Swapping side chains on a minibinder for signal peptidase I

The target is signal peptidase I from the Terrabacteria group.

Target sequence: MGNANVDAPQDRGWLLGYFKPPGDIRHSDDVEIKWGVHPRGDRRARWATGEKRTALLVLISGRFRLEFPGRNVVLSRQGDYVVWGPGVDHSWYAEEESVVLTVRWPSIPGYAVTPE

Starting binder: MSLRERFLKVKKILREIFEQMEEEGASEFTLYIIPSPDGSDDYEEPFESDNIEDAYEKIIRIIYKSMKKREKKKQ

Modelled complex:
């Protein structure tokens, strides 16, 4: 058992994924899981393009906007979530201080724990 | 490690997070689905979930189907 608020800051929010050490129970090349804490006004630096993974994002707290070509989705209640498939360009913006859970699959080989 | 074992690792982490949301009173929420441009998704139309357990089960099913599909490509 773990605690995301304790564990996630050690790896920039990542709780599971390819870049965890081999043999670690948190290592996976199937799925990556991120616990994201965003101050009000935080936004993705660039639109994500060319993404090959499917992604799920769940609002844990706050108010968080997912931006897609021609539409936006605002997650505003705890548990609201959005799923998008491969090739969907997107961005995001924290309308309030927010905590979000992001699950993407597969976990891309060679991905390092670095700022994005 | 088998597909089932790999899936159970993911399921355990998500289960713990969803149980915490339920303890905090989460009870209704909306699912939005944004389909891939090339039609590669096998998602059903968008749906509302009326309890946390139902939402959890739908999410886990989506993930499992994707993992199983990827496993078949390896064969």
């Amino acid at each position: 058992m773990g605690n995301a608020n304790v564990d996630a800051p050690q790896d920039r929010g990542w709780l599971l994924g390819y870049f965890k050490p081999p043999g670690d129970i948190r290592h996976s090349d199937d799925v990556e899981i991120k616990w994201g804490v965003h101050p009000r006004g935080d936004r993705r630096a660039r639109w994500a393009t060319g993404e090959k993974r499917t992604a799920l994002l769940v609002l844990i707290s706050g108010r968080f906007r997912l931006e897609f070509p021609g539409r936006n989705v605002v997650l505003s209640r705890q548990g609201d979530y959005v799923v998008w498939g491969p090739g969907v360009d997107h961005s995001w913006y924290a309308e309030e201080e927010s905590v979000v859970l992001t699950v993407r699959w597969p976990s891309i080989p060679g991905y390092a724990v670095t700022p994005e | 490690m088998s597909l089932r074992e790999r899936f159970l690792k993911v399921k355990k982490i998500l289960r713990e997070i969803f149980e915490q949301m339920e303890e905090e009173g989460a009870s209704e929420f909306t699912l939005y689905i944004i389909p891939s441009p090339d039609g590669s998704d096998d998602y059903e139309e968008p749906f509302e979930s009326d309890n946390i357990e139902d939402a959890y089960e739908k999410i886990i099913r989506i993930i499992y189907k994707s993992m199983k599909k990827r496993e078949k490509k390896k064969q």

All structures here are computer models, and every effect on binding is predicted from them rather than measured.

What does R70Y do in the binder's second helix? Prediction: computed binding goes down. The binder's Arg70 forms a salt bridge with target Asp30, hydrogen-bonds to the backbone of target Asp29 and rests against target Pro106. Tyrosine lacks arginine's charge and flexible reach, which may matter, but the mutant cannot be placed reliably on the target. The starting design remains the running best.

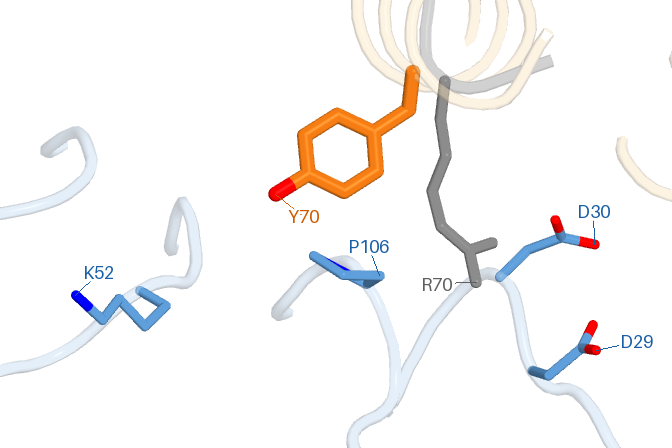
R70Y with target Asp29, Asp30, Lys52 and Pro106, showing the old side chain in gray, the new one in orange and target residues in blue. Here and below, any dashes link polar atoms that lie close in one sampled model; a bond that most other predictions lack is treated as absent in the text.

How does A26E fare in a binder loop? Prediction: computed binding holds about level. Ala26 sits against target Gln78, while the longer, charged glutamate finds no lasting partner. The binder's Phe29 picks up Gln78 instead, perhaps compensating, though it lets go of target Tyr81. The swap is not kept.

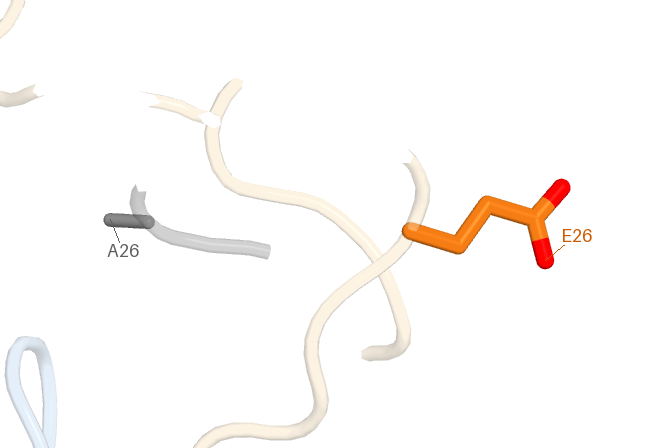
A26E, with the old binder laid onto the new pose and no target residue near enough to draw.

What about V10P, a proline in the first helix? Prediction: computed binding goes up. Val10 touches target Val31, and the proline ring reaches both Val31 and target Leu16. Proline often strains a helix, but the broader nonpolar contact may outweigh that here. Elsewhere, binder Met67 meets target Trp105, and binder Arg70 loses its bonds to target Asp29 and Asp30, so those appear dispensable. This mutant becomes the running best.

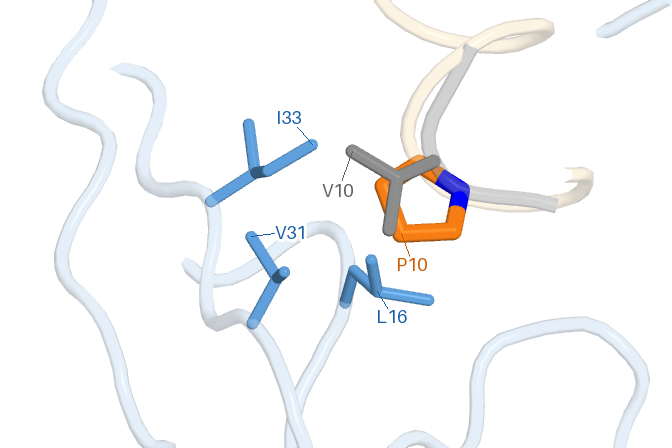
V10P beside target Leu16, Val31 and Ile33.

Does F7I, a turn earlier in that helix, make a difference? Prediction: up goes computed binding. Phe7 leans on target Val31, whereas the smaller isoleucine has no consistent contact with the target. Binder Lys9 gains target Leu16, and binder Met67 leaves Val31. The helix may settle better without the ring, though the contacts offer no clear explanation. F7I is carried forward.

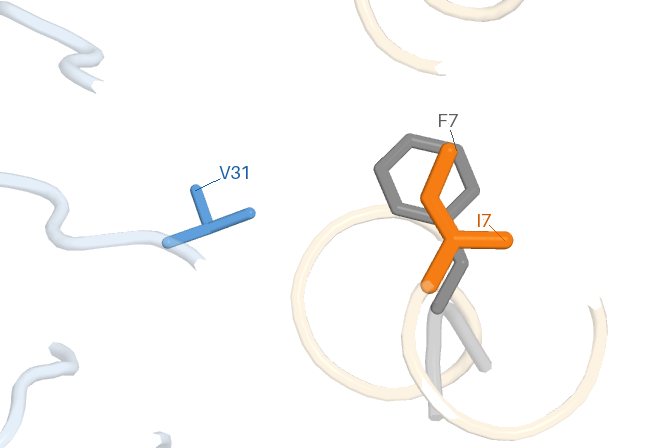
F7I with target Val31.

What happens with I63Y in the second helix? Prediction: computed binding goes down sharply. Ile63 lies against target Trp105, a good nonpolar match for the indole ring. With tyrosine, no dependable bound arrangement emerges. A plausible reading is that a long, rigid ring with a polar tip does not fit this space. Ile63 stays.

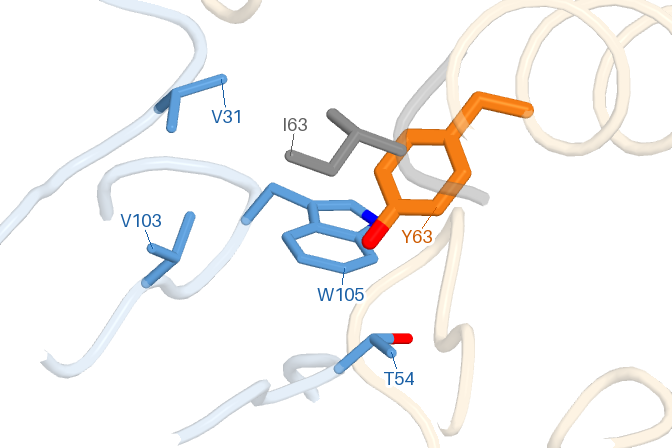
I63Y laid onto the earlier design's pose, with target Val31, Thr54, Val103 and Trp105.

How does the pair R6N+T30I compare? Prediction: computed binding goes a long way down. Binder Arg6 makes a salt bridge with target Asp30, while Thr30, in the binder's first strand, hydrogen-bonds to target Arg77 and has backbone bonds to target Asp80 and Tyr81. Asparagine removes a charge and isoleucine a hydroxyl. Either loss could explain why the mutant has no trustworthy placement, and neither swap is kept.

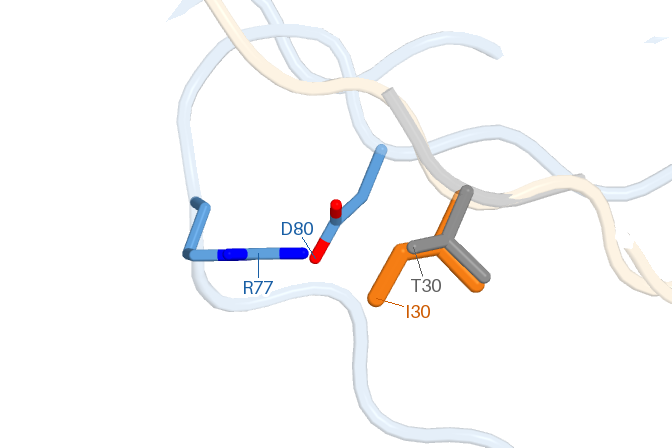
T30I with target Arg77 and Asp80.

What comes of S40V, in the loop after that strand? Prediction: computed binding is essentially unchanged. Ser40 has no regular target partner, and valine only grazes target Pro86, while binder Ser36 comes against target Gly85. Such glancing contact probably buries too little surface to matter. The running best keeps its serine.

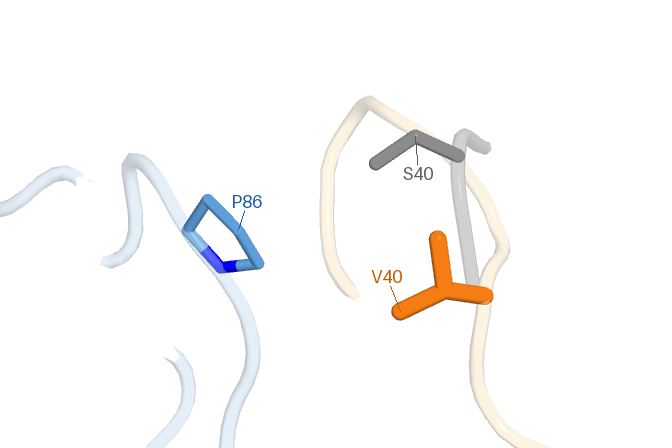
S40V near target Pro86, with the old binder laid onto the new pose.

And F18V+S40N? Prediction: this mutant sends computed binding down. Neither position holds a steady contact with the target before or after, although binder Met21 loses touch with target Gly79. Shrinking Phe18 might loosen the packing around the first helix, but the contacts do not settle the cause or separate the swaps. Both are dropped.

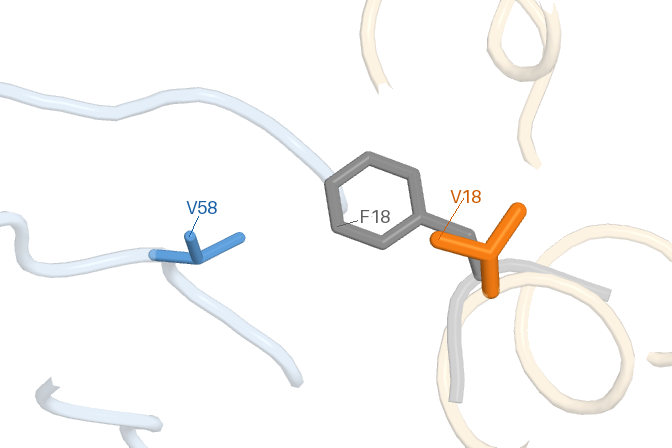
F18V with target Val58.

What does M67F bring to the second helix? Prediction: computed binding goes down. Met67 touches target Asp30, and phenylalanine adds target Val31 and Trp105. Meanwhile, binder Arg70 loses the hydrogen bond to target Thr54 that it makes in the running best. The rigid ring may displace its neighbours where flexible methionine adapts, a reminder that more contact need not mean a better fit. Met67 remains.

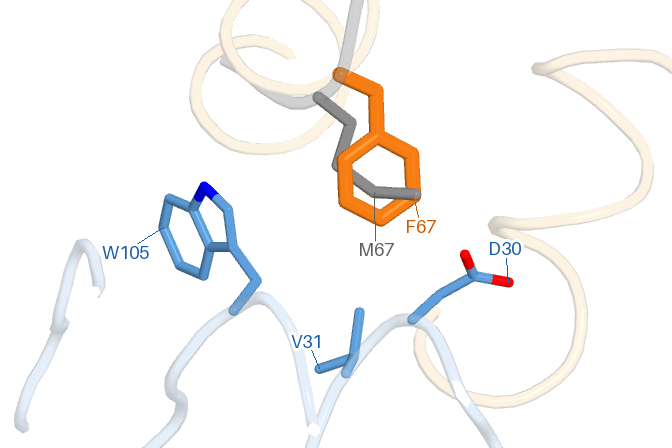
M67F with target Asp30, Val31 and Trp105.

How about A55L, earlier in the same helix? Prediction: computed binding moves down. Ala55 just brushes target Tyr81, while leucine presses on both Tyr81 and target Gly79. Binder Phe29 also gains Tyr81, but binder Met21 loses Gly79. The added bulk may disturb a region already well filled, and the alanine is retained.

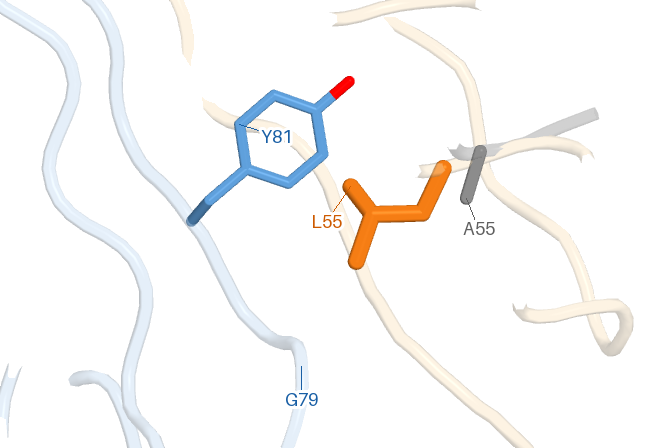
A55L with target Gly79 and Tyr81.

What is the effect of M21I+I63L+R70K? Prediction: computed binding goes down steeply. In the running best, Met21 nestles among target Val58, Ile60, Gln78 and Gly79, and Ile63 meets target Trp105. Arg70 hydrogen-bonds to target Thr54 and the backbone of target Lys52. Each swap preserves chemical class but alters shape, and together they leave no convincing model of the complex. The blame cannot be divided, and none is kept.

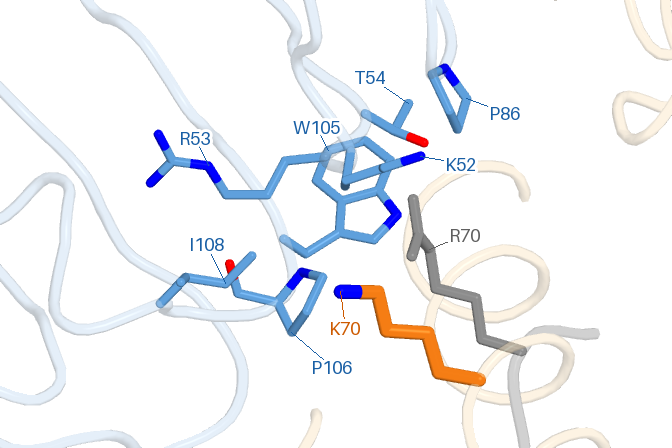
R70K laid onto the earlier design's pose, with target Lys52, Arg53, Thr54, Pro86, Trp105, Pro106 and Ile108.

Where does I13F+I17F+Y32M lead? Prediction: computed binding goes down by a wide margin. Phe13 keeps isoleucine's contacts with target Leu16 and Ile33 and adds Leu15, while Phe17 keeps target Trp35 and Leu101 and adds Ala4. Met32 preserves tyrosine's backbone bonds and its contact with target Val82, but gives up target Val73 and Leu75. Binder Pro10 also loses Leu16. Lost aromatic cover on the strand, crowding along the helix, or both could be responsible. The running best stands.

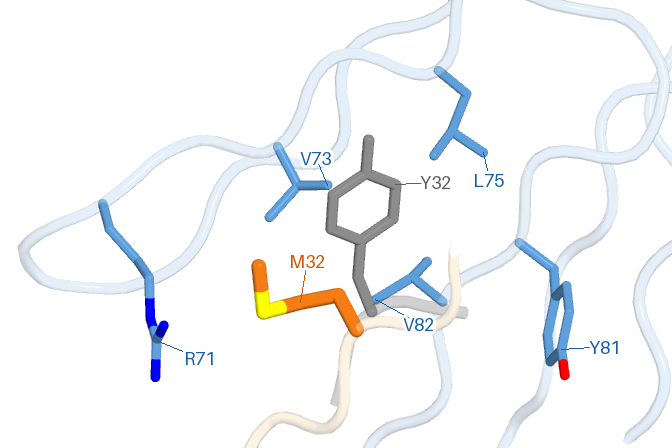
Y32M with target Arg71, Val73, Leu75, Tyr81 and Val82.

What does F29Y+I33V+K58Q do? Prediction: computed binding goes up. On the binder's strand, position 29 still touches target Gly79 and position 33 still touches target Val83. In the second helix, Lys58 only skims target Tyr81, but Gln58 hydrogen-bonds to it. An amide suits a tyrosine hydroxyl, making this a reasonable explanation, although no mutant tests it alone. All three swaps enter the running best.

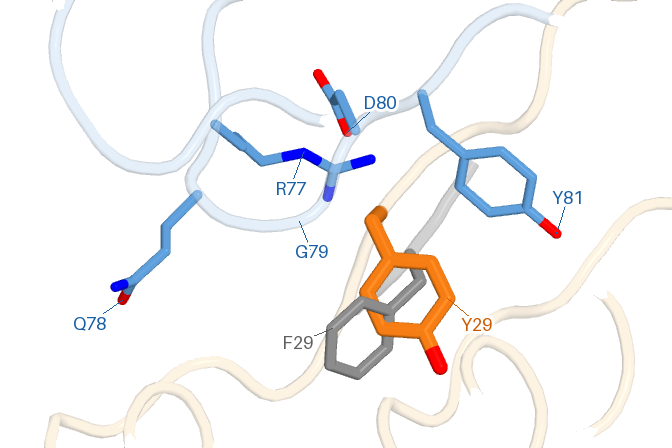
F29Y with target Arg77, Gln78, Gly79, Asp80 and Tyr81.

What follows from Y29F+D41L? Prediction: the pair takes computed binding up. The restored Phe29 keeps tyrosine's contact with target Gly79 and adds target Tyr81. In the binder loop, Asp41 has no stable partner, whereas leucine settles against target Val83 and Trp84, nonpolar residues that should suit it better than a carboxylate. Binder Met21 loses Gly79. Either swap may contribute to the gain, and both are carried forward.

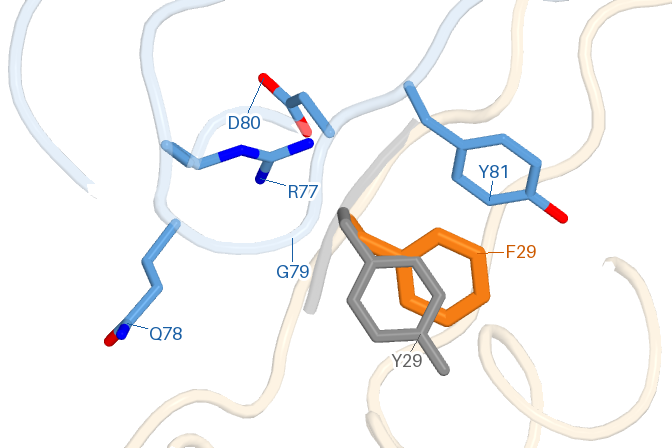
Y29F with target Arg77, Gln78, Gly79, Asp80 and Tyr81.

How does L41Y+E48T+A55V turn out? Prediction: down goes computed binding. Tyr41 trades leucine's partners, target Val83 and Trp84, for target Thr54 and Gly85. Thr48 faintly contacts target Arg77, where Glu48 has no steady partner, and Val55 bears more firmly on target Tyr81 than alanine does. Leaving the nonpolar patch may hurt, and so may bulk at position 55, as A55L suggests. All three are set aside.

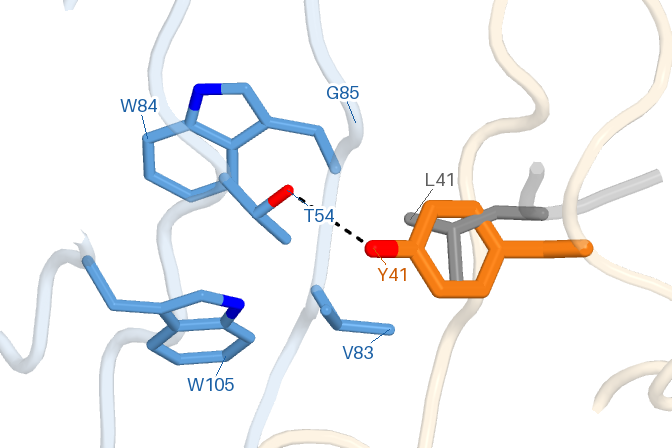
L41Y with target Thr54, Val83, Trp84, Gly85 and Trp105.

Does S27E, in the loop before the first strand, change anything? Prediction: computed binding goes down. Neither serine nor glutamate keeps up any contact with the target, so the interface contacts do not explain this result. Ser27 stays in the running best.

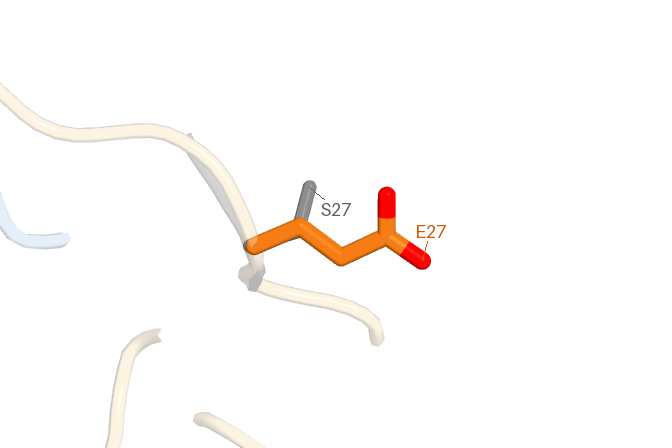
S27E, with no target residue near enough to draw.

What about A26L+E28A, on either side of that serine? Prediction: computed binding heads down. Leu26 makes lighter contact with target Gln78 than alanine does. Ala28 touches target Arg77 and forms backbone hydrogen bonds with target Gln78 and Asp80, but Glu28's salt bridge to Arg77 is gone, as is the hydrogen bond from binder Glu24 to Gln78. The new backbone bonds may not repay those losses, though the swaps are not tested separately. Neither is kept.

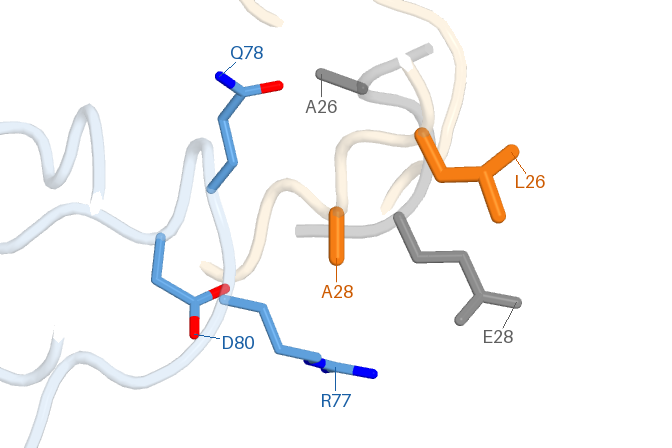
E28A and A26L with target Arg77, Gln78 and Asp80.

The best design overall carries F7I+V10P+I33V+D41L+K58Q, with position 29 back at phenylalanine. Its computed binding is far above that of the start, and its interface is modelled with confidence.

Final binder: MSLRERILKPKKILREIFEQMEEEGASEFTLYVIPSPDGSLDYEEPFESDNIEDAYEQIIRIIYKSMKKREKKKQ

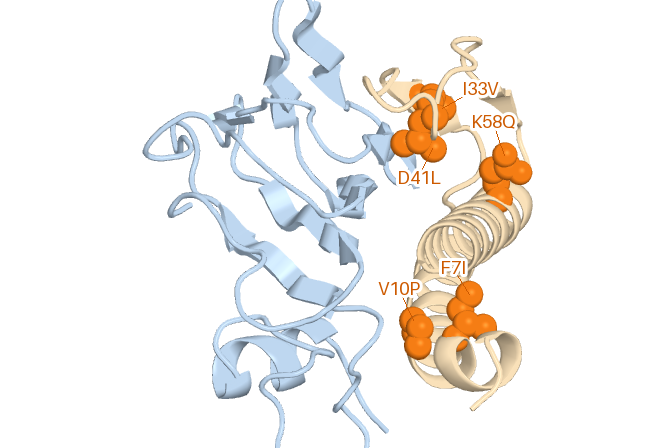
The whole final complex, with the target in pale blue, the binder in pale orange and side chains that differ from the start as orange spheres.

The predictions favor a binder that pairs a strand with the target and supports it with helices. Binder Thr30, Tyr32 and Ile34 make backbone bonds along target Asp80, Tyr81 and Val83. The preferred strand has a hydroxyl at 30 for target Arg77, an aromatic ring at 32 over target Val73, Leu75 and Val82, and a nonpolar side chain at 34 against target Phe68 and Trp84. Nearby, binder Phe29 and Gln58 meet target Tyr81 and binder Leu41 covers target Val83 and Trp84, although these are favored only as parts of combined swaps.

On the helices, the predictions favor moderately sized nonpolar side chains: Pro10 against target Leu16 and Val31, Ile13 against target Leu16 and Ile33, Ile17 against target Trp35 and Leu101, and Ile63 against target Trp105. They also prefer isoleucine to phenylalanine at binder position 7. Polar contacts complete the interface, with Arg6 pairing with target Asp30, Glu24 with target Gln78, Glu28 with target Arg77 and Arg70 with the backbone of target Lys52.

They disfavor the aromatic replacements tried at binder positions 63, 67 and 70, extra bulk at 55, glutamate at 27, and combinations that strip out the polar partners. Even swaps that look conservative can sharply lower computed binding when made together at positions that carry the interface.